User: The target is bacterial phosphinothricin acetyltransferase: MSSGLIRSVTTDDAAAICEIYNYYIENTCISFEYDPVSVEEMTRRISTTTESYPWIVYEQQGKIIGYAYANKYAVREAYKGTLEVTIYTENGNGEKGLGTKLYQHLFDLIDNTTSAHTLMSIIALPNEASVKLHEKLGFEKAGRFKEVGFKFDQWVDVGHWQKML

The starting binder is: GLPTFEELAEDYLESLGEMLRKLMLAQPPEGASQEEIDAEVAEKVAAKRAKMQARYDAWVAEGGLNDPDFDVADPRQLNTNV

The predicted pose of the binder on its target:
């Protein structure tokens, strides 16, 4: 049985990450960005984030099929104990447990390299798959903000799911 | 028989160690030397191994009916996820 490799991101992964992420930008309300991200801009995001926080990829047979990373939840210093976590997987990929494996690794890295007290995931709703993944991994719904997003001529709710460490 | 602990866990632990080492070398805690970072990574990986081993041992004691909790990406559960 072939298993995937989870490893730290490099900037050489930027094109593959764009391919995954830009699908969601162009076809869904899951990402609140309107315009596809260039490889140059993704390279910059990877470099900036990895100065302080983990960013990992799931590689299967040489292909990146998912990624996850942590970042600041908010800029004011009082939030320093709160990180936001983000996960994306290749659309249409049926690899079982992909999100769980990525998040387990990410949480182990966070636990061992940061002083985070709590994690927040911000989820555009509806998204049953993401909600189920987060709740399986110990997140609980912390709030729902009605119609704070607008995309594809529709108003979009955003939920916060929170995991205490 | 049942898969061994090494078959279920070793790839995860190797990946964790490599990723921890990279992160700590990029931002050394309190100016830690490479030798100090290697020792700390080994300690952290050993702690995770111990937790995974304890879950494996409990799983074996229960007859190995489902894969251990430390690897939720079990291929035998392919039809249980969304």
């Amino acid at each position: 049985m072939s298993s995937g490799l989870i490893r730290s991101v490099t900037t050489d992964d930027a094109a593959a990450i764009c391919e995954i992420y830009n699908y969601y930008i162009e076809n869904t309300c899951i990402s609140f960005e309107y315009d596809p991200v260039s490889v140059e801009e993704m390279t910059r995001r990877i470099s900036t984030t990895t100065e302080s926080y983990p960013w990992i990829v799931y590689e299967q047979q040489g292909k990146i099929i998912g990624y996850a990373y942590a970042n600041k939840y908010a800029v004011r210093e009082a939030y320093k104990g709160t990180l936001e976590v983000t996960i994306y997987t290749e659309n249409g990929n049926g690899e079982k447990g992909l999100g769980t494996k990525l998040y387990q690794h990410l949480f182990d890295l966070i636990d061992n390299t940061t002083s985070a007290h709590t994690l927040m995931s911000i989820i555009a709703l509806p998204n049953e798959a993401s909600v189920k993944l987060h709740e399986k991994l110990g997140f609980e719904k912390a709030g729902r903000f009605k119609e704070v997003g607008f995309k594809f001529d529709q108003w979009v709710d955003v939920g916060h799911w929170q995991k205490m460490l | 028989g049942l898969p061994t602990f090494e078959e279920l866990a070793e790839d995860y632990l190797e990946s964790l160690g490599e990723m921890l080492r990279k992160l700590m070398l990029a931002q050394p805690p309190e100016g830690a030397s490479q030798e100090e970072i290697d020792a700390e990574v080994a300690e952290k990986v050993a702690a995770k191994r111990a937790k995974m081993q304890a879950r494996y041992d409990a799983w074996v004691a229960e007859g190995g009916l489902n894969d251990p909790d430390f690897d939720v990406a079990d291929p035998r559960q392919l039809n249980t996820n969304v």

Model: All structures and mutation effects here are inferred by computation rather than measured.

User: What would you expect from Lys48His, in the binder's second helix?

Model: The starting design has no reliable placement on the target, so Lys48's partners are unknown. Expect weaker binding, likely. The variant cannot be placed either, leaving the cause open.

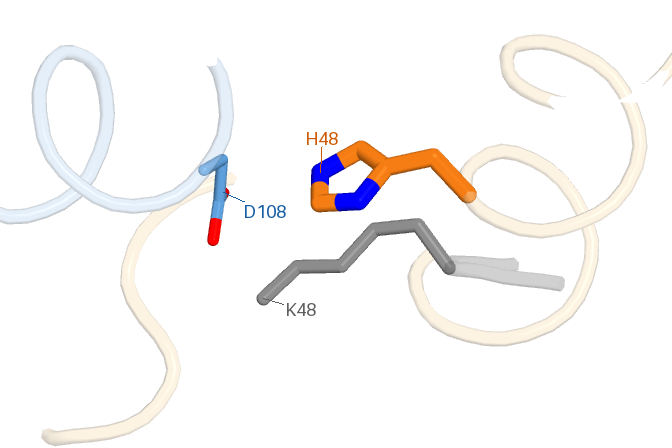
Lys48His near target Asp108, with the old side chain gray, the new one orange and target residues blue. These views use one predicted model apiece and draw its polar contacts as dashes; a bond that most other predictions lack is treated as absent in the text.

User: Could Met19Tyr, in the first helix, weaken the interaction?

Model: Yes, it is predicted to. A flexible side chain becomes a bulky ring, but neither has dependable contacts to explain the decline.

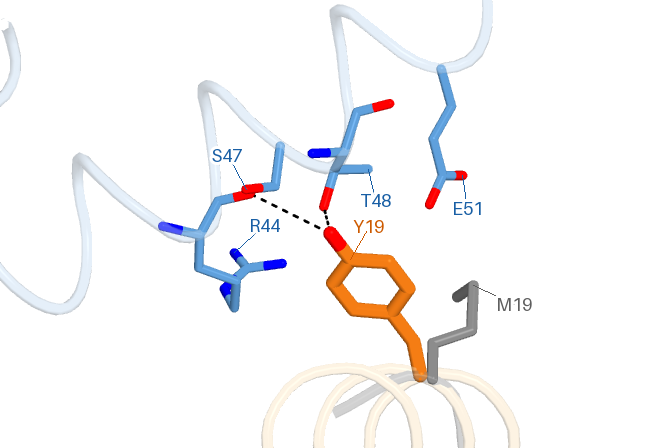
Met19Tyr with target Arg44, Ser47, Thr48 and Glu51, the old binder overlaid on the new pose.

User: If you tried Lys44Arg in the second helix, what would you anticipate?

Model: A decline in predicted binding, although the positive charge is kept. The pose remains too uncertain to say why.

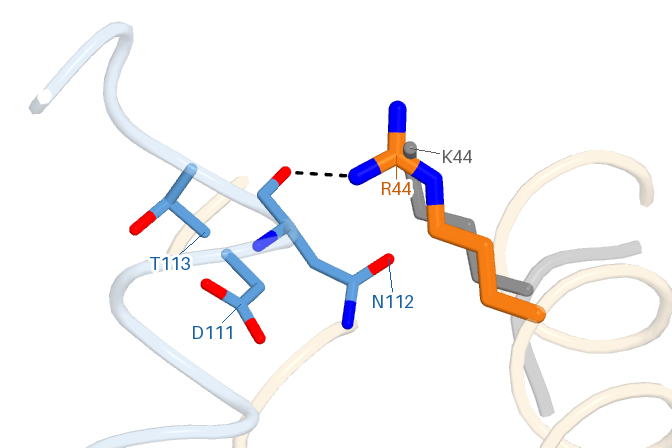
Lys44Arg with target Asp111, Asn112 and Thr113.

User: What would you expect from Lys48Leu?

Model: Expect weaker binding. Leucine replaces a charged side chain with a nonpolar one, and the binder still has no clear position.

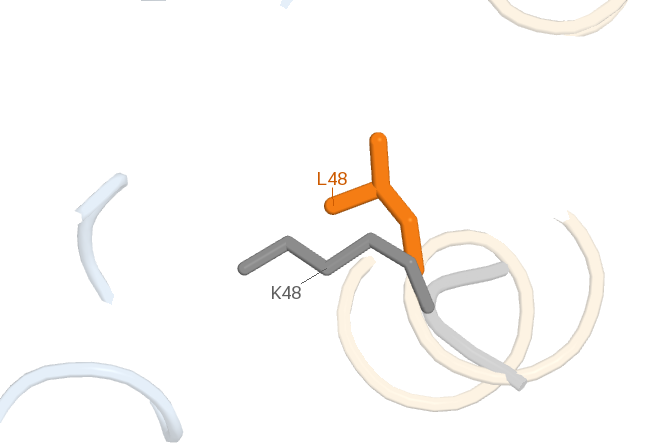
Lys48Leu, the old binder overlaid on the new pose, with no target residue close enough to draw.

User: Could Tyr12Phe, in the first helix, weaken binding?

Model: Yes, that is the prediction. Only the hydroxyl is removed, which suggests it is useful, though no partner can be assigned in this variant.

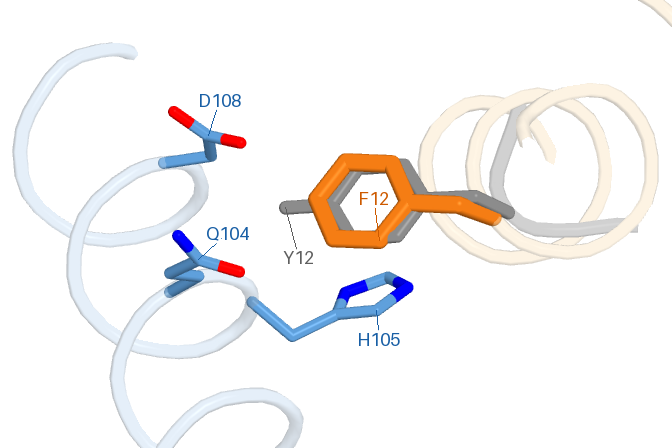
Tyr12Phe with target Gln104, His105 and Asp108.

User: What would you anticipate from Asn79Phe, in the binder's tail loop?

Model: A decline in modelled binding. A small polar amide becomes an aromatic ring, with no trustworthy contacts to interpret.

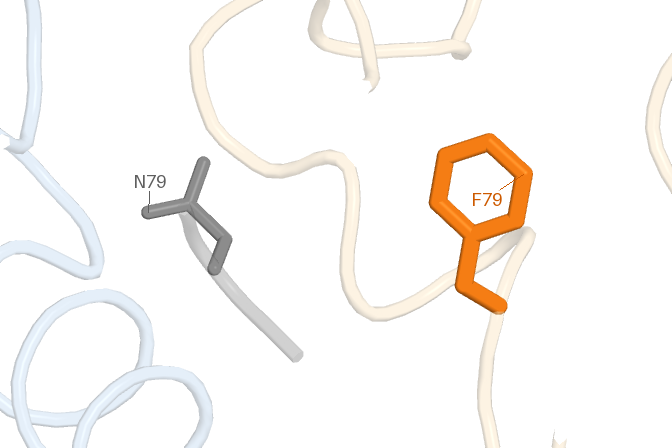
Asn79Phe, the old binder overlaid on the new pose, with no target residue in drawing range.

User: What would you expect from Leu16Arg, in the first helix?

Model: Expect weaker binding. A charge may be unwelcome at this nonpolar position, but the placement is unresolved. The starting sequence remains the working design.

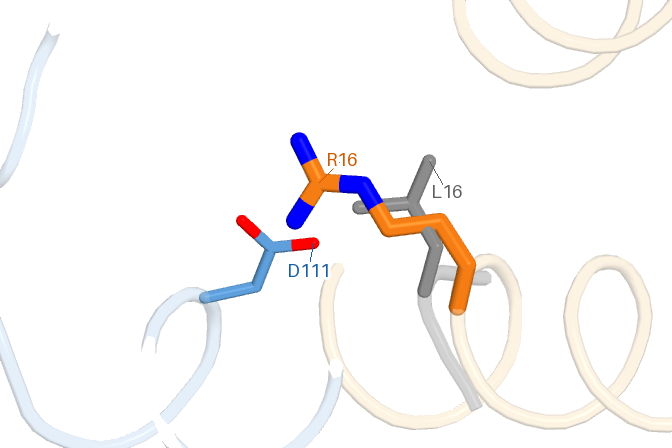
Leu16Arg with target Asp111, the old binder overlaid on the new pose.

User: Could Leu23Trp, also in the first helix, weaken the interaction?

Model: Leu23 has no contacts that can be trusted. Weakening is unlikely; predicted binding is far stronger. The binder now takes a well-defined pose, with Trp23 lying against target Ser52, Tyr53 and Thr113. The broad indole probably covers a patch that leucine is too small to span, anchoring the helix. This variant becomes the working design.

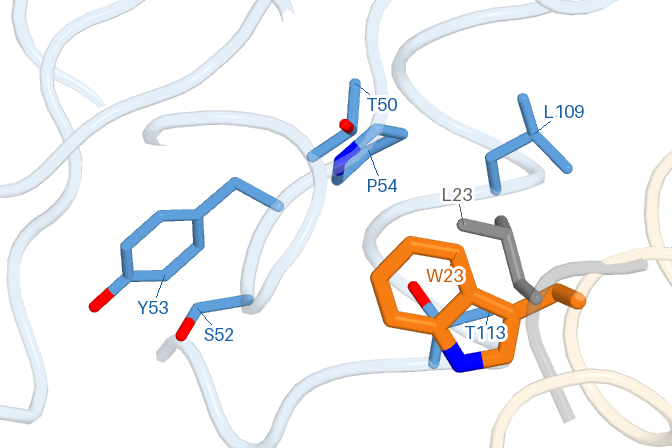
Leu23Trp with target Thr50, Ser52, Tyr53, Pro54, Leu109 and Thr113.

User: If you tried Lys48Tyr on that design, what would you anticipate?

Model: Here Lys48 rests against target Asp108 and forms a salt bridge with it. I anticipate a steep decline in predicted binding. The variant loses its defined pose. Tyrosine, like histidine and leucine earlier, lacks a dependable positive charge, so pairing with the aspartate probably matters.

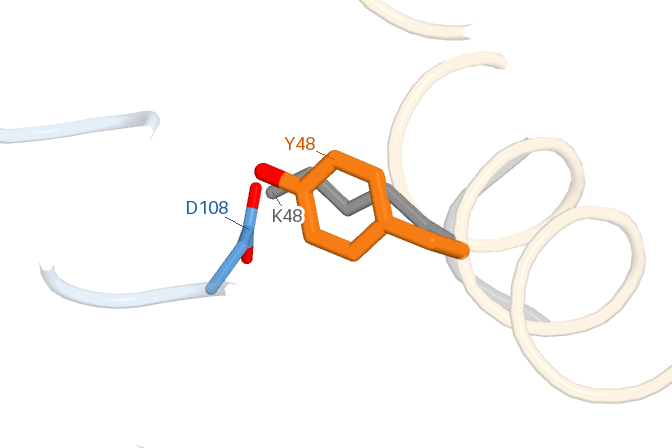
Lys48Tyr with target Asp108, the variant overlaid on the earlier design's pose.

User: What would you expect from Met19Val?

Model: Met19 nestles among target Ile6, Arg7, Ile56, His105 and Leu109. Expect much weaker binding. No convincing pose remains. Short, branched valine probably cannot reach into this largely nonpolar site, whereas the earlier tyrosine may be too bulky.

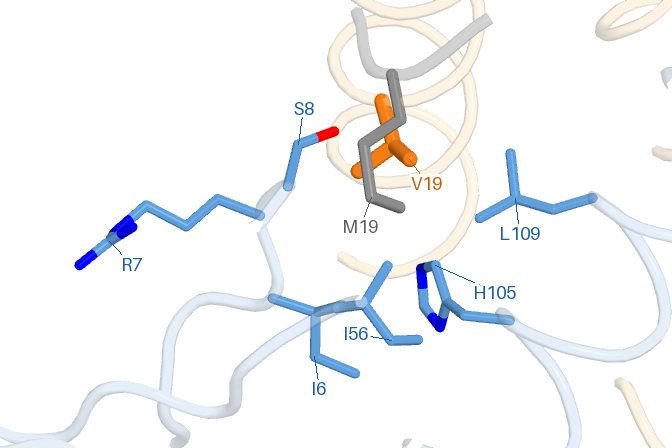
Met19Val with target Ile6, Arg7, Ser8, Ile56, His105 and Leu109.

User: Could Gln27Val, in the loop after the first helix, weaken binding?

Model: Gln27 hydrogen-bonds to the backbone of target Glu51. Yes, predicted binding falls sharply. The placement becomes uncertain, plausibly because valine's side chain cannot make that bond to secure the loop.

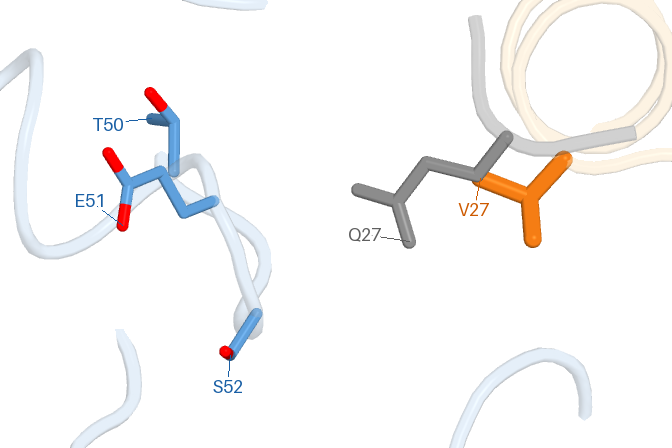
Gln27Val with target Thr50, Glu51 and Ser52.

User: What would you anticipate from Val82Leu, at the binder's C-terminus?

Model: Val82 has no persistent contact with the target. Essentially no change is predicted. The pose shifts, but leucine finds no lasting partner either, so its extra carbon probably has little to offer. The working design keeps valine.

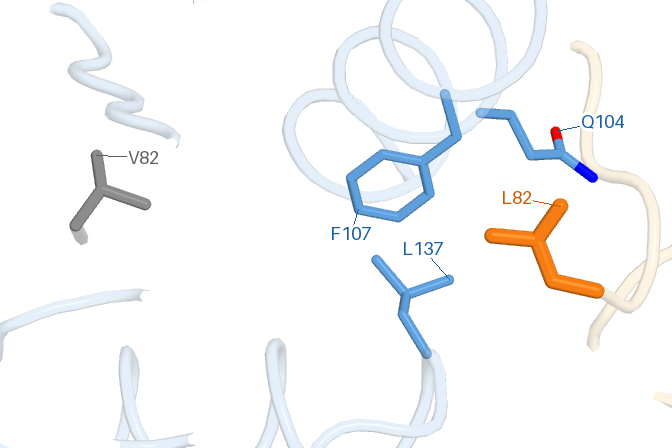
Val82Leu with target Gln104, Phe107 and Leu137, the old binder overlaid on the new pose.

User: What would you expect from Val72Thr, in the tail loop?

Model: Val72 only grazes target Gln104. Expect weaker binding. Threonine makes no consistent contact, and the pose moves. Losing so light a touch hardly explains the result; perhaps the new hydroxyl changes how the loop sits.

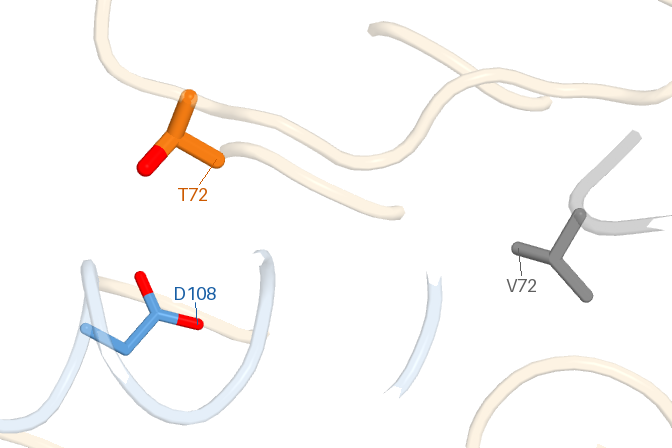
Val72Thr with target Asp108, the old binder overlaid on the new pose.

User: Could Ser15Thr, in the first helix, weaken the interaction?

Model: Ser15 hydrogen-bonds to the backbone of target Ile6. Weakening is unlikely; the mutation is predicted to strengthen binding. Threonine instead packs against target Ile6 and His105. The pose adjusts, costing binder Leu16 its packing with target Asp108 and binder Lys44 its hydrogen bond to target Asn112. The added methyl may give a snugger fit that outweighs these losses. Thr15 joins Trp23 in the working design.

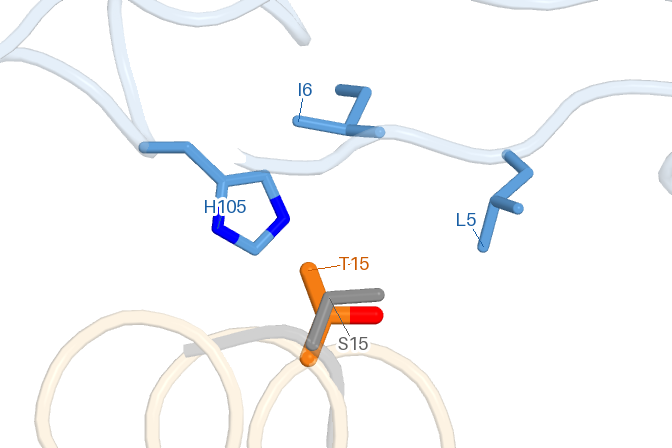
Ser15Thr with target Leu5, Ile6 and His105.

User: If you tried Met19Leu, what would you anticipate?

Model: Met19 still touches target Ile6, Arg7, Ile56, His105 and Leu109. Predicted binding is essentially unchanged. Leucine loses Ile6 but retains the others. Longer than valine and smaller than tyrosine, it seems to fill the site adequately. The working design keeps methionine.

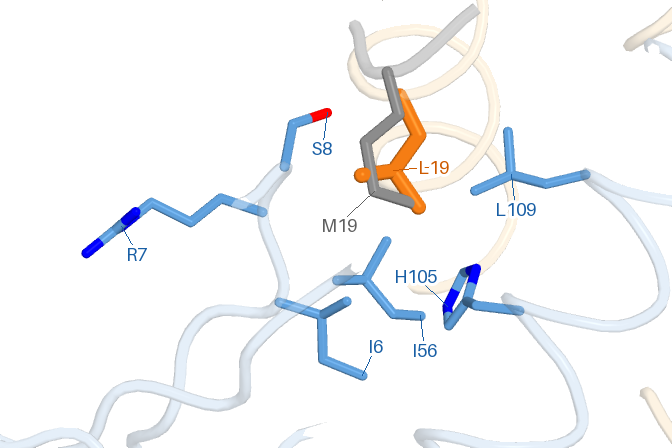
Met19Leu with target Ile6, Arg7, Ser8, Ile56, His105 and Leu109.

User: What would you expect from Tyr12Lys?

Model: Tyr12 lies against target Gln104, His105 and Asp108, hydrogen-bonding to Asp108 and the Gln104 backbone. Expect far weaker binding. The binder can no longer be placed reliably. Lysine could in principle pair with the aspartate, but probably cannot replace a flat ring tipped with a hydroxyl. The earlier decline with phenylalanine also points to that hydroxyl.

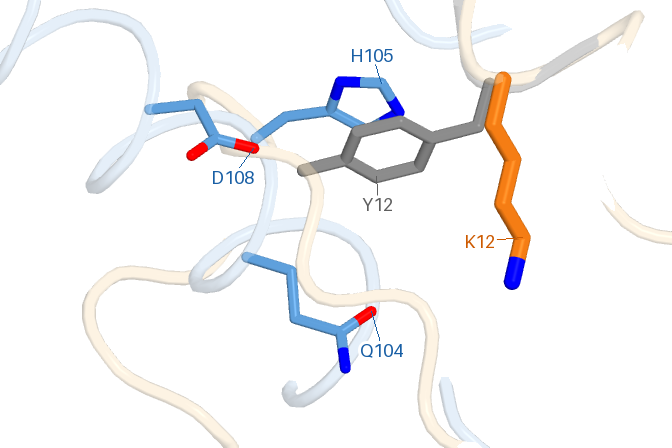
Tyr12Lys with target Gln104, His105 and Asp108, the variant overlaid on the earlier design's pose.

User: Could Leu16Val weaken binding?

Model: Leu16 just brushes target His105, Asp108 and Leu109. Yes, a large loss is predicted. The pose becomes unclear, which those faint contacts do not explain. Leucine may support the binder's own packing, a role poorly served by charged arginine or by valine, which is shorter and less suited to a helix.

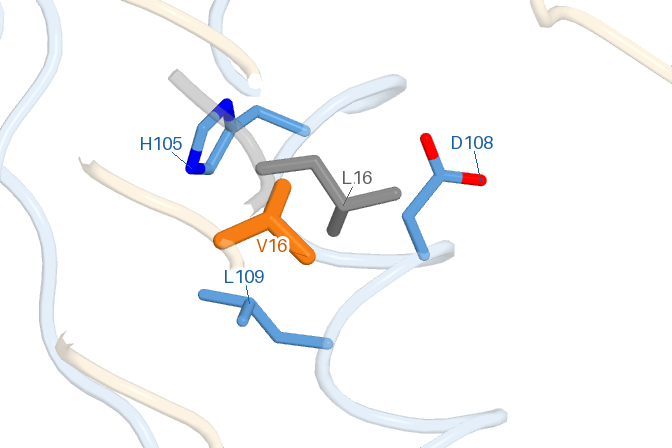
Leu16Val with target His105, Asp108 and Leu109.

User: What would you anticipate from Gln27His?

Model: In the working design, Gln27 now hydrogen-bonds to the backbone of target Thr50 and Glu51. I anticipate an improvement in predicted binding. Histidine bonds to the same partners while the pose shifts, so the contacts alone do not explain the gain. Its stiffer ring may better orient the bonds that valine cannot make. His27 is carried forward.

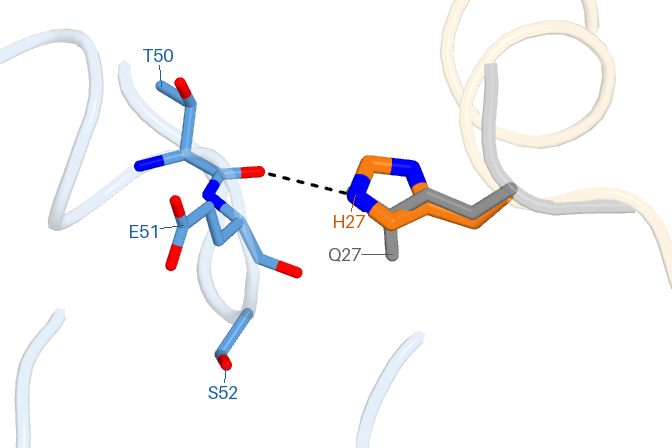
Gln27His with target Thr50, Glu51 and Ser52.

User: Which design is best overall?

Model: The one combining Ser15Thr, Leu23Trp and Gln27His, which has a confidently modelled interface and is predicted to bind far better than the start: GLPTFEELAEDYLETLGEMLRKWMLAHPPEGASQEEIDAEVAEKVAAKRAKMQARYDAWVAEGGLNDPDFDVADPRQLNTNV

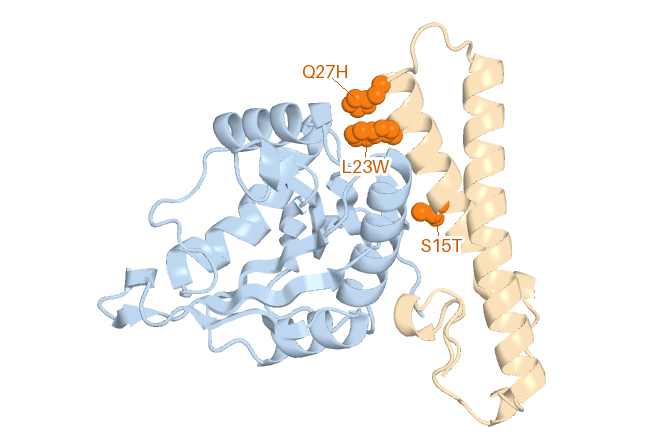
The whole final complex, with the target pale blue, the binder pale orange and side chains that differ from the start as orange spheres.

User: What does this target want from a binder?

Model: The predictions favor a first helix with closely fitted side chains. Binder position 23 does much better with tryptophan than leucine, covering target Ser52, Tyr53 and Thr113. Position 19 suits methionine or leucine in the site around target Ile56, His105 and Leu109. Position 15 prefers threonine to serine beside target Ile6 and His105, and position 12 favors tyrosine for both packing and hydrogen bonds at target Gln104, His105 and Asp108.

Polar contacts flank that helix. Position 27 favors a side chain that can hydrogen-bond to the backbone of target Thr50 and Glu51, with histidine the best tried, and position 48 favors lysine opposite target Asp108. Binder Leu20, Lys22, Pro75 and Arg76 also touch the target, but no variant tests their importance.

The predictions argue most strongly against valine at binder positions 16, 19 or 27, lysine at 12 and tyrosine at 48. They also disfavor threonine at 72 and, on less certain structural grounds, phenylalanine at 12 or 79, arginine at 16 or 44, tyrosine at 19, and histidine or leucine at 48. As Leu16 and Val72 suggest, light contact with the target does not make a residue safe to change.